Client: What surface of the target, a DUF59 domain-containing protein from a Candidatus Woesearchaeota archaeon, does this antibody Fv cover?

The target sequence: MISKKELIEIFEDVIDPEINIDIWTMGLIYDYKIEKDRVWIKMTFTTPTCPFGPELIEEIKSKVLNKGLEFCDIDITFEPPWKPSEDLKEMLGIVD

The starting Fv: VH: EVQLVQSGAEVKEPGSSVKVSCKASGGAFRVLSISWVRQAPGQGLEWMGVIDSASGITNYAQKFQGRVTITADESTTTVYMELSSLRSDDTALYYCARAFLWKIEGEWVNDLRDPWGQGTLVTVSS VL: AIRMTQSPSSLSASVGDRVTITCRASQSIGSYLNWYQQKPGKAPKVLIYGASYLQSGVPSRFSGSGSGTDFTLTISRLQPEDFATYYCQQSYSISVSFGGGTKVEIK

Predicted starting complex, target first:
Amino acid sequence: MISKKELIEIFEDVIDPEINIDIWTMGLIYDYKIEKDRVWIKMTFTTPTCPFGPELIEEIKSKVLNKGLEFCDIDITFEPPWKPSEDLKEMLGIVD
Amino acid sequence: EVQLVQSGAEVKEPGSSVKVSCKASGGAFRVLSISWVRQAPGQGLEWMGVIDSASGITNYAQKFQGRVTITADESTTTVYMELSSLRSDDTALYYCARAFLWKIEGEWVNDLRDPWGQGTLVTVSS
Amino acid sequence: AIRMTQSPSSLSASVGDRVTITCRASQSIGSYLNWYQQKPGKAPKVLIYGASYLQSGVPSRFSGSGSGTDFTLTISRLQPEDFATYYCQQSYSISVSFGGGTKVEIK
């Protein structure tokens, strides 16, 4: 069984190649559920047509399964649409 | 980098079965999804089915439901496609291809990408 | 299953020509459409994914556009190595479907 801390560390280790910031800090993870041999993840991308989506999903699954779990289920949603946090806007130099 | 290598050409009698292998290398087998696509002589591409290597979950094209079985063997990093009750119009080049199988808005999607295997010619003689 | 209607089925063009191939889906598929190139005796290769994103190593003369039901592949300046058959494929559902293909012949 993976711990909450271990799962979050995995998310912090997965970098969005467009933004060069990890998917946890970006707020791309909307929800997750940890079970004995399974993790379920609800997440999004910055746009519905993210060109790196499939590779990011594979990377997350690989890192989770390498912890010895049997399954890693990932659900992608665009509701609500992703928006950067105020902290993330500062990191990226975005001015409203 | 993922590579897919398929088993060699086969000649089969009508009514028999064929089992084509697709060996994956250069990547993590457990995160691969593999689709099977065939191409009859002079014809277009026809999707047959997909497997998620880790879970063994499969989905088959309606046309092949009941005749096709796709399986995965993690110990040899090999995916197999078995097509039964062969008939002459099953003569085709059979490809395995890397796929990305995930859920979007709760619905499973199948995104075929690179690489593809080299193809396996199956000839069903009459 | 989502039906993909591709046109034309074949075309002849000269080196340097602008070539346009279209694909129509029987229902909206957003931008979940891939384009493949297949040369004789070879497996297909992805040119474009997500309707408009070039696969790594694909020349910039290839471009894709469209969303919803209508999609276009354009070769802006046809080269001799572009002689091939092109397929669209919806990546919207688990049950994959391909267009009928477009054979591009060099005059």

Consultant: It covers a target helix spanning P54 to N66, the neighbouring strand around D75 to T77, and loops including P48 and P51. Heavy-chain CDR-H1 meets the helix, CDR-H3 meets both helix and strand, and light-chain tyrosines reach the proline loop. Numbering is sequential along each chain, not an antibody scheme. Every structure and binding outcome here is computed, not measured.

Client: Take heavy-chain K103L. That CDR-H3 lysine packs against target D75, forms a salt bridge with it, and pairs backbones with I76.

Consultant: Predicted binding is reduced, so the starting design remains the incumbent, the best so far. Leucine keeps the packing and pairing, and heavy-chain G106 gains a backbone hydrogen bond to target D75. The lost salt bridge may be the cost in this setting.

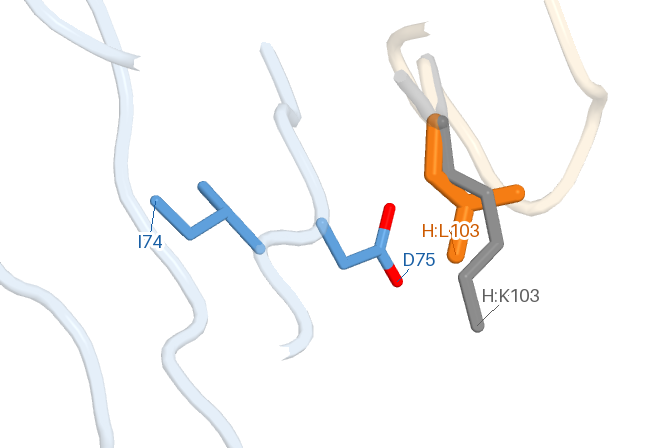
Heavy-chain K103L beside target I74 and D75, with the old side chain gray, the new one orange and target residues blue. These views use one predicted model apiece and draw its polar contacts as dashes; the text follows the consensus of the predictions, so the two can differ.

Client: What about heavy-chain K103R with light-chain Y32W? That CDR-L1 tyrosine hydrogen-bonds to the backbone of target P48.

Consultant: Predicted binding is essentially unchanged, and neither swap is kept. Arginine preserves the lysine's contacts, and heavy-chain I104 gains packing on target I76. Tryptophan makes no lasting contact, so the P48 bond may be dispensable.

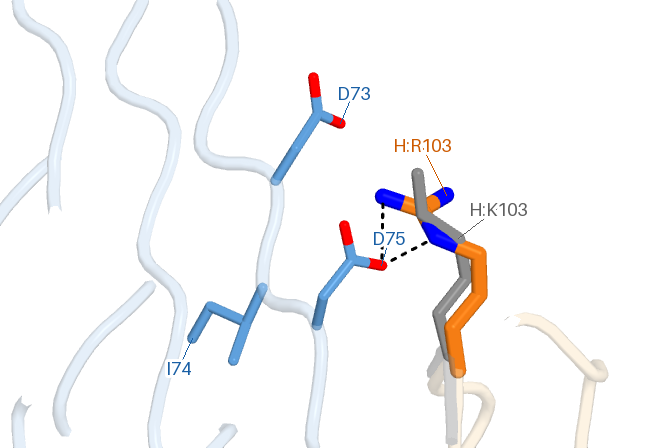
Heavy-chain K103R near target D73, I74 and D75.

Client: Heavy-chain I104 only grazes target I76 and F78. How does I104L fare?

Consultant: It is predicted to be harmless, but the incumbent stays. Leucine packs against both, and heavy-chain W102 and G106 gain contacts, while heavy-chain K103 loses its salt bridge. These changes may cancel out.

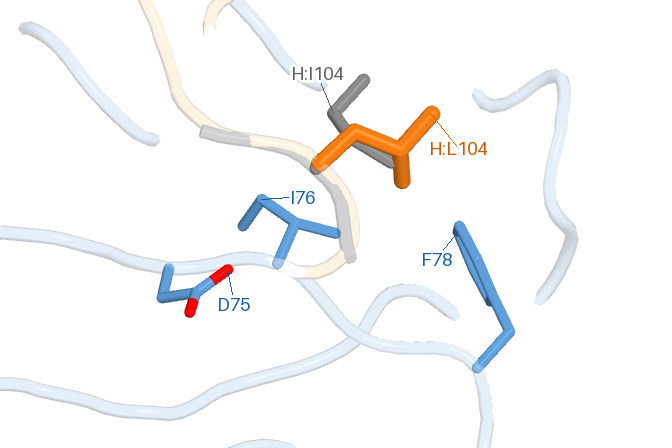
Heavy-chain I104L with target D75, I76 and F78.

Client: Consider heavy-chain R30H/S55L/E105L with light-chain Y49R. R30 rests on target L65 and hydrogen-bonds to the L69 and E70 backbones, while S55 has no regular partner. E105 pairs backbones with target I76, packs against and hydrogen-bonds to T77, and bonds to the F78 backbone. Y49 lies against target P51.

Consultant: The modelled interface deteriorates severely, and the candidate is dropped. No reliable placement emerges, so there are no new contacts to interpret and no single swap to blame.

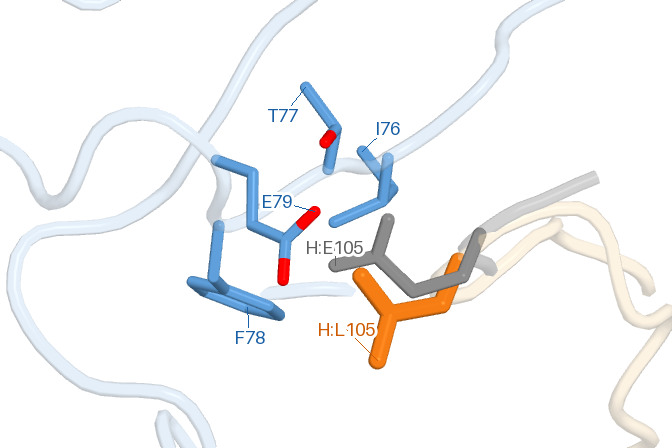
Heavy-chain E105L near target I76, T77 and F78.

Client: And heavy-chain R30T/K103Y, replacing the arginine on target L65 and the lysine on D75?

Consultant: This candidate is predicted to bind far more weakly and is set aside. Threonine hardly reaches target L65 and loses both hydrogen bonds. Tyrosine keeps the packing and backbone pairing but cannot form a salt bridge. Either loss could contribute.

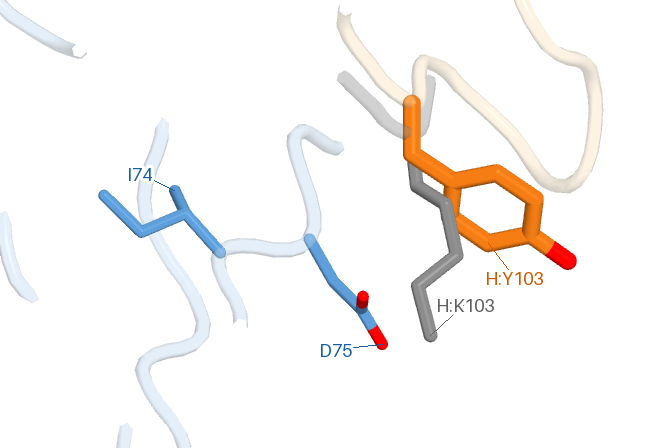
Heavy-chain K103Y beside target I74 and D75.

Client: Heavy-chain F100, in CDR-H3, sits against target P54 and E58. What does F100Y do?

Consultant: It leaves predicted binding about level, so phenylalanine stays. Tyrosine covers the same residues, and heavy-chain W102 picks up target I76. The ring apparently does the work, with little help from the hydroxyl.

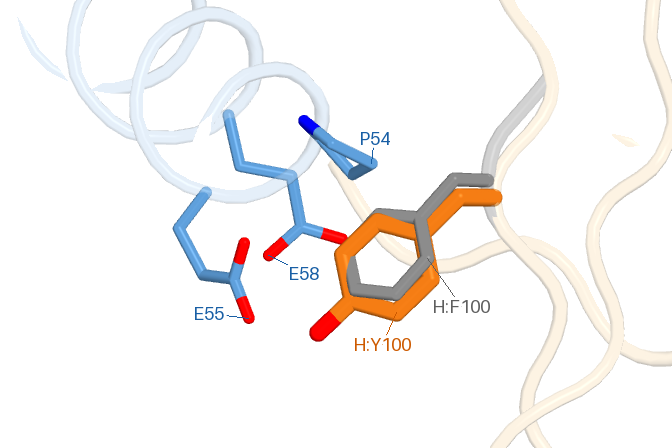
Heavy-chain F100Y against target P54, E55 and E58.

Client: Try heavy-chain A28N/W102Y. A28, in CDR-H1, brushes target S62, and W102 packs against P54 and I57.

Consultant: The modelled interface improves, making this the incumbent. Asparagine hydrogen-bonds to target S62, while tyrosine keeps the tryptophan's packing partners. An amide suits a serine hydroxyl and may explain the gain, though the swaps are not separated.

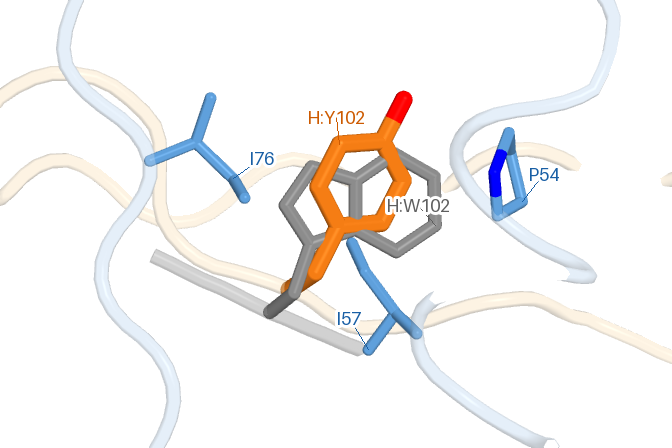
Heavy-chain W102Y with target P54, I57 and I76.

Client: Heavy-chain L32 makes only glancing contact with target E58. What about L32M?

Consultant: Predicted binding is about the same, and the swap is not kept. Methionine is just as peripheral, probably leaving little to gain or lose.

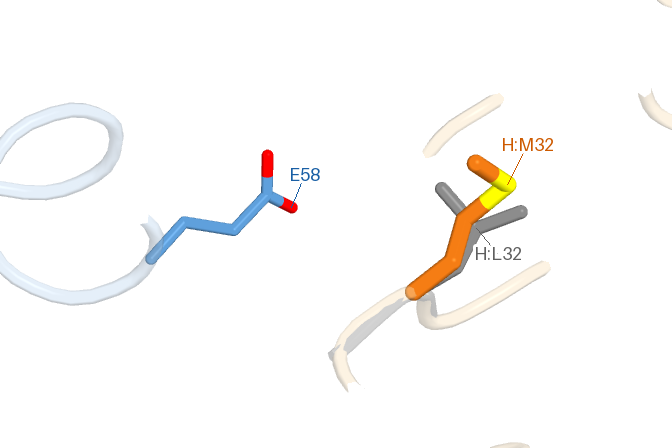
Heavy-chain L32M near target E58.

Client: And heavy-chain V31W? The valine nestles against E58, K61 and S62 on the target helix.

Consultant: That is predicted to be very harmful, so the incumbent stands. Tryptophan gives up all three partners for target L65, and heavy-chain R30 loses its packing there. The ring seems too bulky for the valine's place.

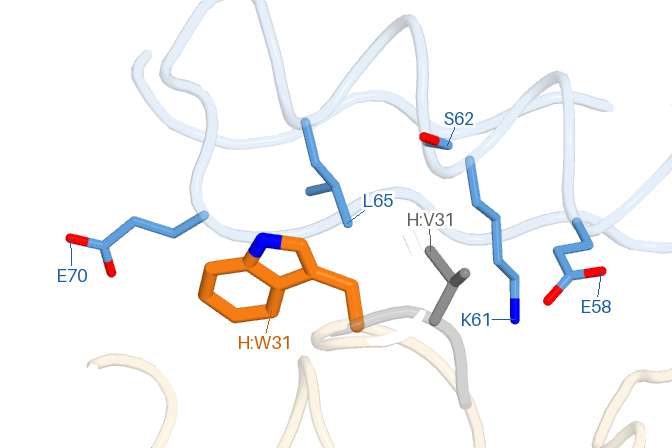
Heavy-chain V31W among target E58, K61, S62, L65 and E70.

Client: What of heavy-chain E105I, where the glutamate engages target I76, T77 and F78?

Consultant: Predicted binding is sharply reduced, and the swap is rejected. Only the backbone pairing with target I76 survives, and heavy-chain K103 stops packing on D75. A hydrocarbon side chain cannot hydrogen-bond, which probably loosens the hold on this strand.

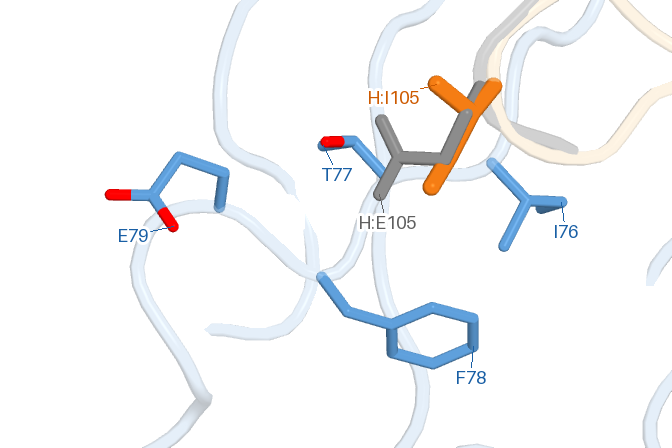
Heavy-chain E105I beside target I76, T77 and F78.

Client: Take heavy-chain V31A/L101V/K103L/E105N. V31 lies on the target helix, L101 just skims K61, K103 bridges to D75, and E105 holds I76 through F78.

Consultant: This candidate is predicted to bind more tightly and becomes the incumbent. A31 still packs against target K61 and S62, and the V101 backbone hydrogen-bonds to K61. L103 pairs backbones with both target I74 and I76, and packs on I74 and D75. N105 retains the target I76 and T77 contacts, trading the F78 bond for one involving D75. Heavy-chain N28 also reaches target N66.

Smaller side chains may let the loops settle closer, but no swap earns the credit alone. K103L is predicted to be harmful by itself, so its effect either depends on its neighbours or is outweighed.

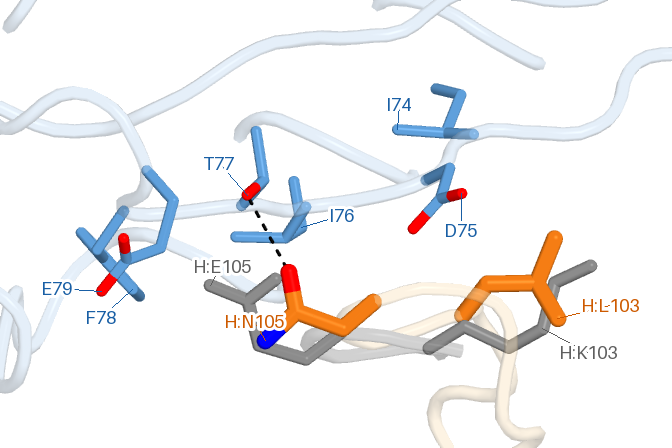
Heavy-chain E105N and K103L along target I74 through E79.

Client: How about heavy-chain D52N/Y102R? In the incumbent, D52 of CDR-H2 forms a salt bridge with target K61, and Y102 packs against I57 and I76.

Consultant: Predicted binding is drastically reduced, so both are discarded. The Fv finds no convincing position on the target. Removing a charge partner and placing a charge against two isoleucines are both plausible causes.

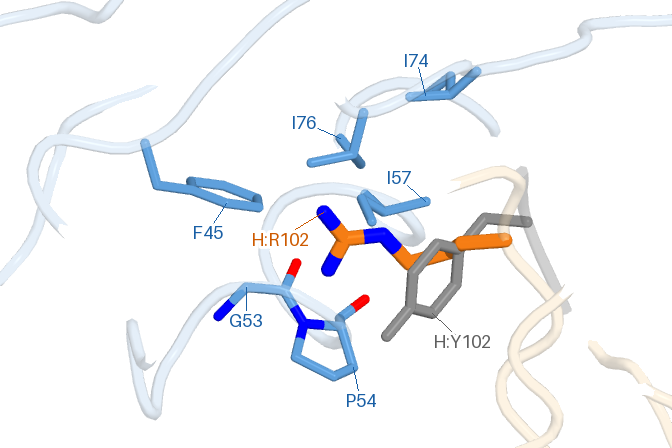
Heavy-chain Y102R, laid onto the earlier design's pose, near target P54, I57, I74 and I76.

Client: And heavy-chain N28I/F100Y? N28 packs on target S62 and hydrogen-bonds to S62 and N66, while F100 covers P54 and E58.

Consultant: The modelled interface deteriorates greatly, and the incumbent holds. Isoleucine keeps the packing but none of the hydrogen bonds, while tyrosine adds target E55. Heavy-chain A54 and V101 lose contact with target K61, and A54 loses its backbone pairing with C72. Since F100Y alone is predicted to be harmless in the starting design, N28I is the likelier cause.

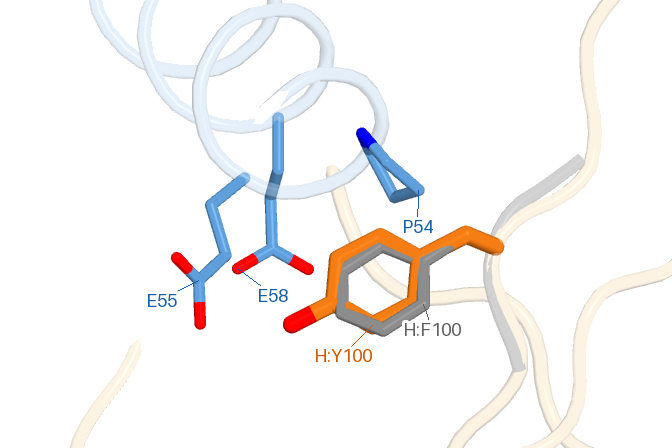
Heavy-chain F100Y beside target P54, E55 and E58.

Client: Heavy-chain S53, in CDR-H2, scarcely meets target E70 and F71. What does S53Q do?

Consultant: It is predicted to be helpful and joins the incumbent. Glutamine touches them just as lightly, so its own contacts do not explain the gain. The heavy-chain S55 backbone now hydrogen-bonds to target R38, suggesting an indirect effect on the loop.

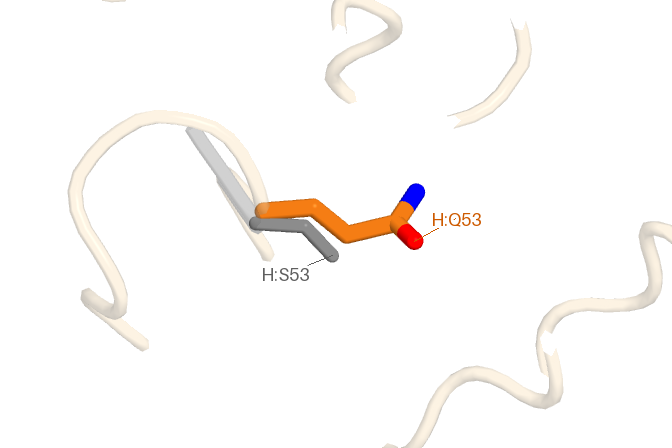
Heavy-chain S53Q, with no target residue close enough to be drawn.

Client: What about heavy-chain S55E with light-chain Y53D? S55 has that bond to target R38. Y53, in CDR-L2, hydrogen-bonds to target T49 and packs against T49 and P51.

Consultant: The pair is predicted to bind more weakly and is not kept. Glutamate gains a salt bridge with target K61 and a bond to the I74 backbone, but loses R38 and sits near the negatively charged D73. Aspartate hardly touches target T49 or P51, and heavy-chain L103 loses its packing on I74. Repulsion and the missing ring may together outweigh the gains.

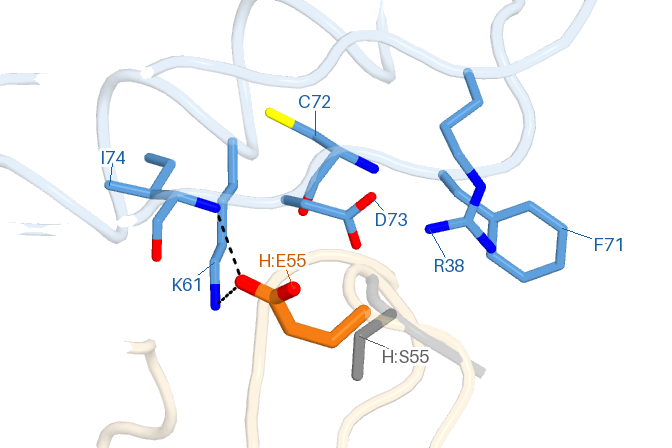
Heavy-chain S55E among target R38, K61, D73 and I74.

Client: Which design is best overall?

Consultant: The one carrying heavy-chain A28N/V31A/S53Q/L101V/W102Y/K103L/E105N, with the light chain unaltered. Its modelled interface is confident, and it is predicted to bind far more tightly than the start.

Its sequence: VH: EVQLVQSGAEVKEPGSSVKVSCKASGGNFRALSISWVRQAPGQGLEWMGVIDQASGITNYAQKFQGRVTITADESTTTVYMELSSLRSDDTALYYCARAFVYLINGEWVNDLRDPWGQGTLVTVSS VL: AIRMTQSPSSLSASVGDRVTITCRASQSIGSYLNWYQQKPGKAPKVLIYGASYLQSGVPSRFSGSGSGTDFTLTISRLQPEDFATYYCQQSYSISVSFGGGTKVEIK

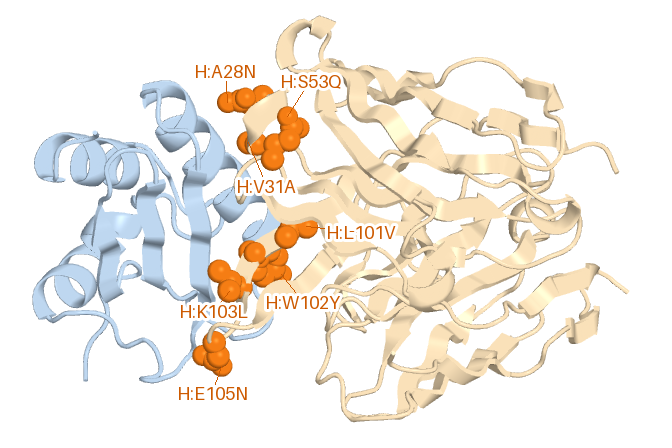
The whole final complex, with the target pale blue, the binder pale orange and side chains that differ from the start as orange spheres.

Client: So what does this target want from a binder?

Consultant: Along the helix, the predictions favor a hydrogen-bonding side chain at heavy-chain 28 for target S62 and N66, and a small one at 31. The favored design also keeps heavy-chain R30 on target L65, and heavy-chain D52 and R98 paired with target K61 and E58, though their individual value is untested. Aromatic rings suit heavy-chain 100 and 102, over target P54, I57 and I76.

Along the strand, they favor backbone pairing from heavy-chain 103 and 105, with a polar side chain at 105 for target T77. Leucine at 103 appears in an improved design only alongside other swaps. Glutamine is favored at heavy-chain 53, and tyrosines at light-chain 49 and 53 cover target P51.

The predictions argue most directly against bulk at heavy-chain 31 and a hydrophobic side chain at 105. On evidence from combined swaps, they also discourage stripping the hydrogen bonds from heavy-chain 28 or 30, neutralizing 52, putting a charge at 102, placing an acid near target D73, or removing the ring at light-chain 53.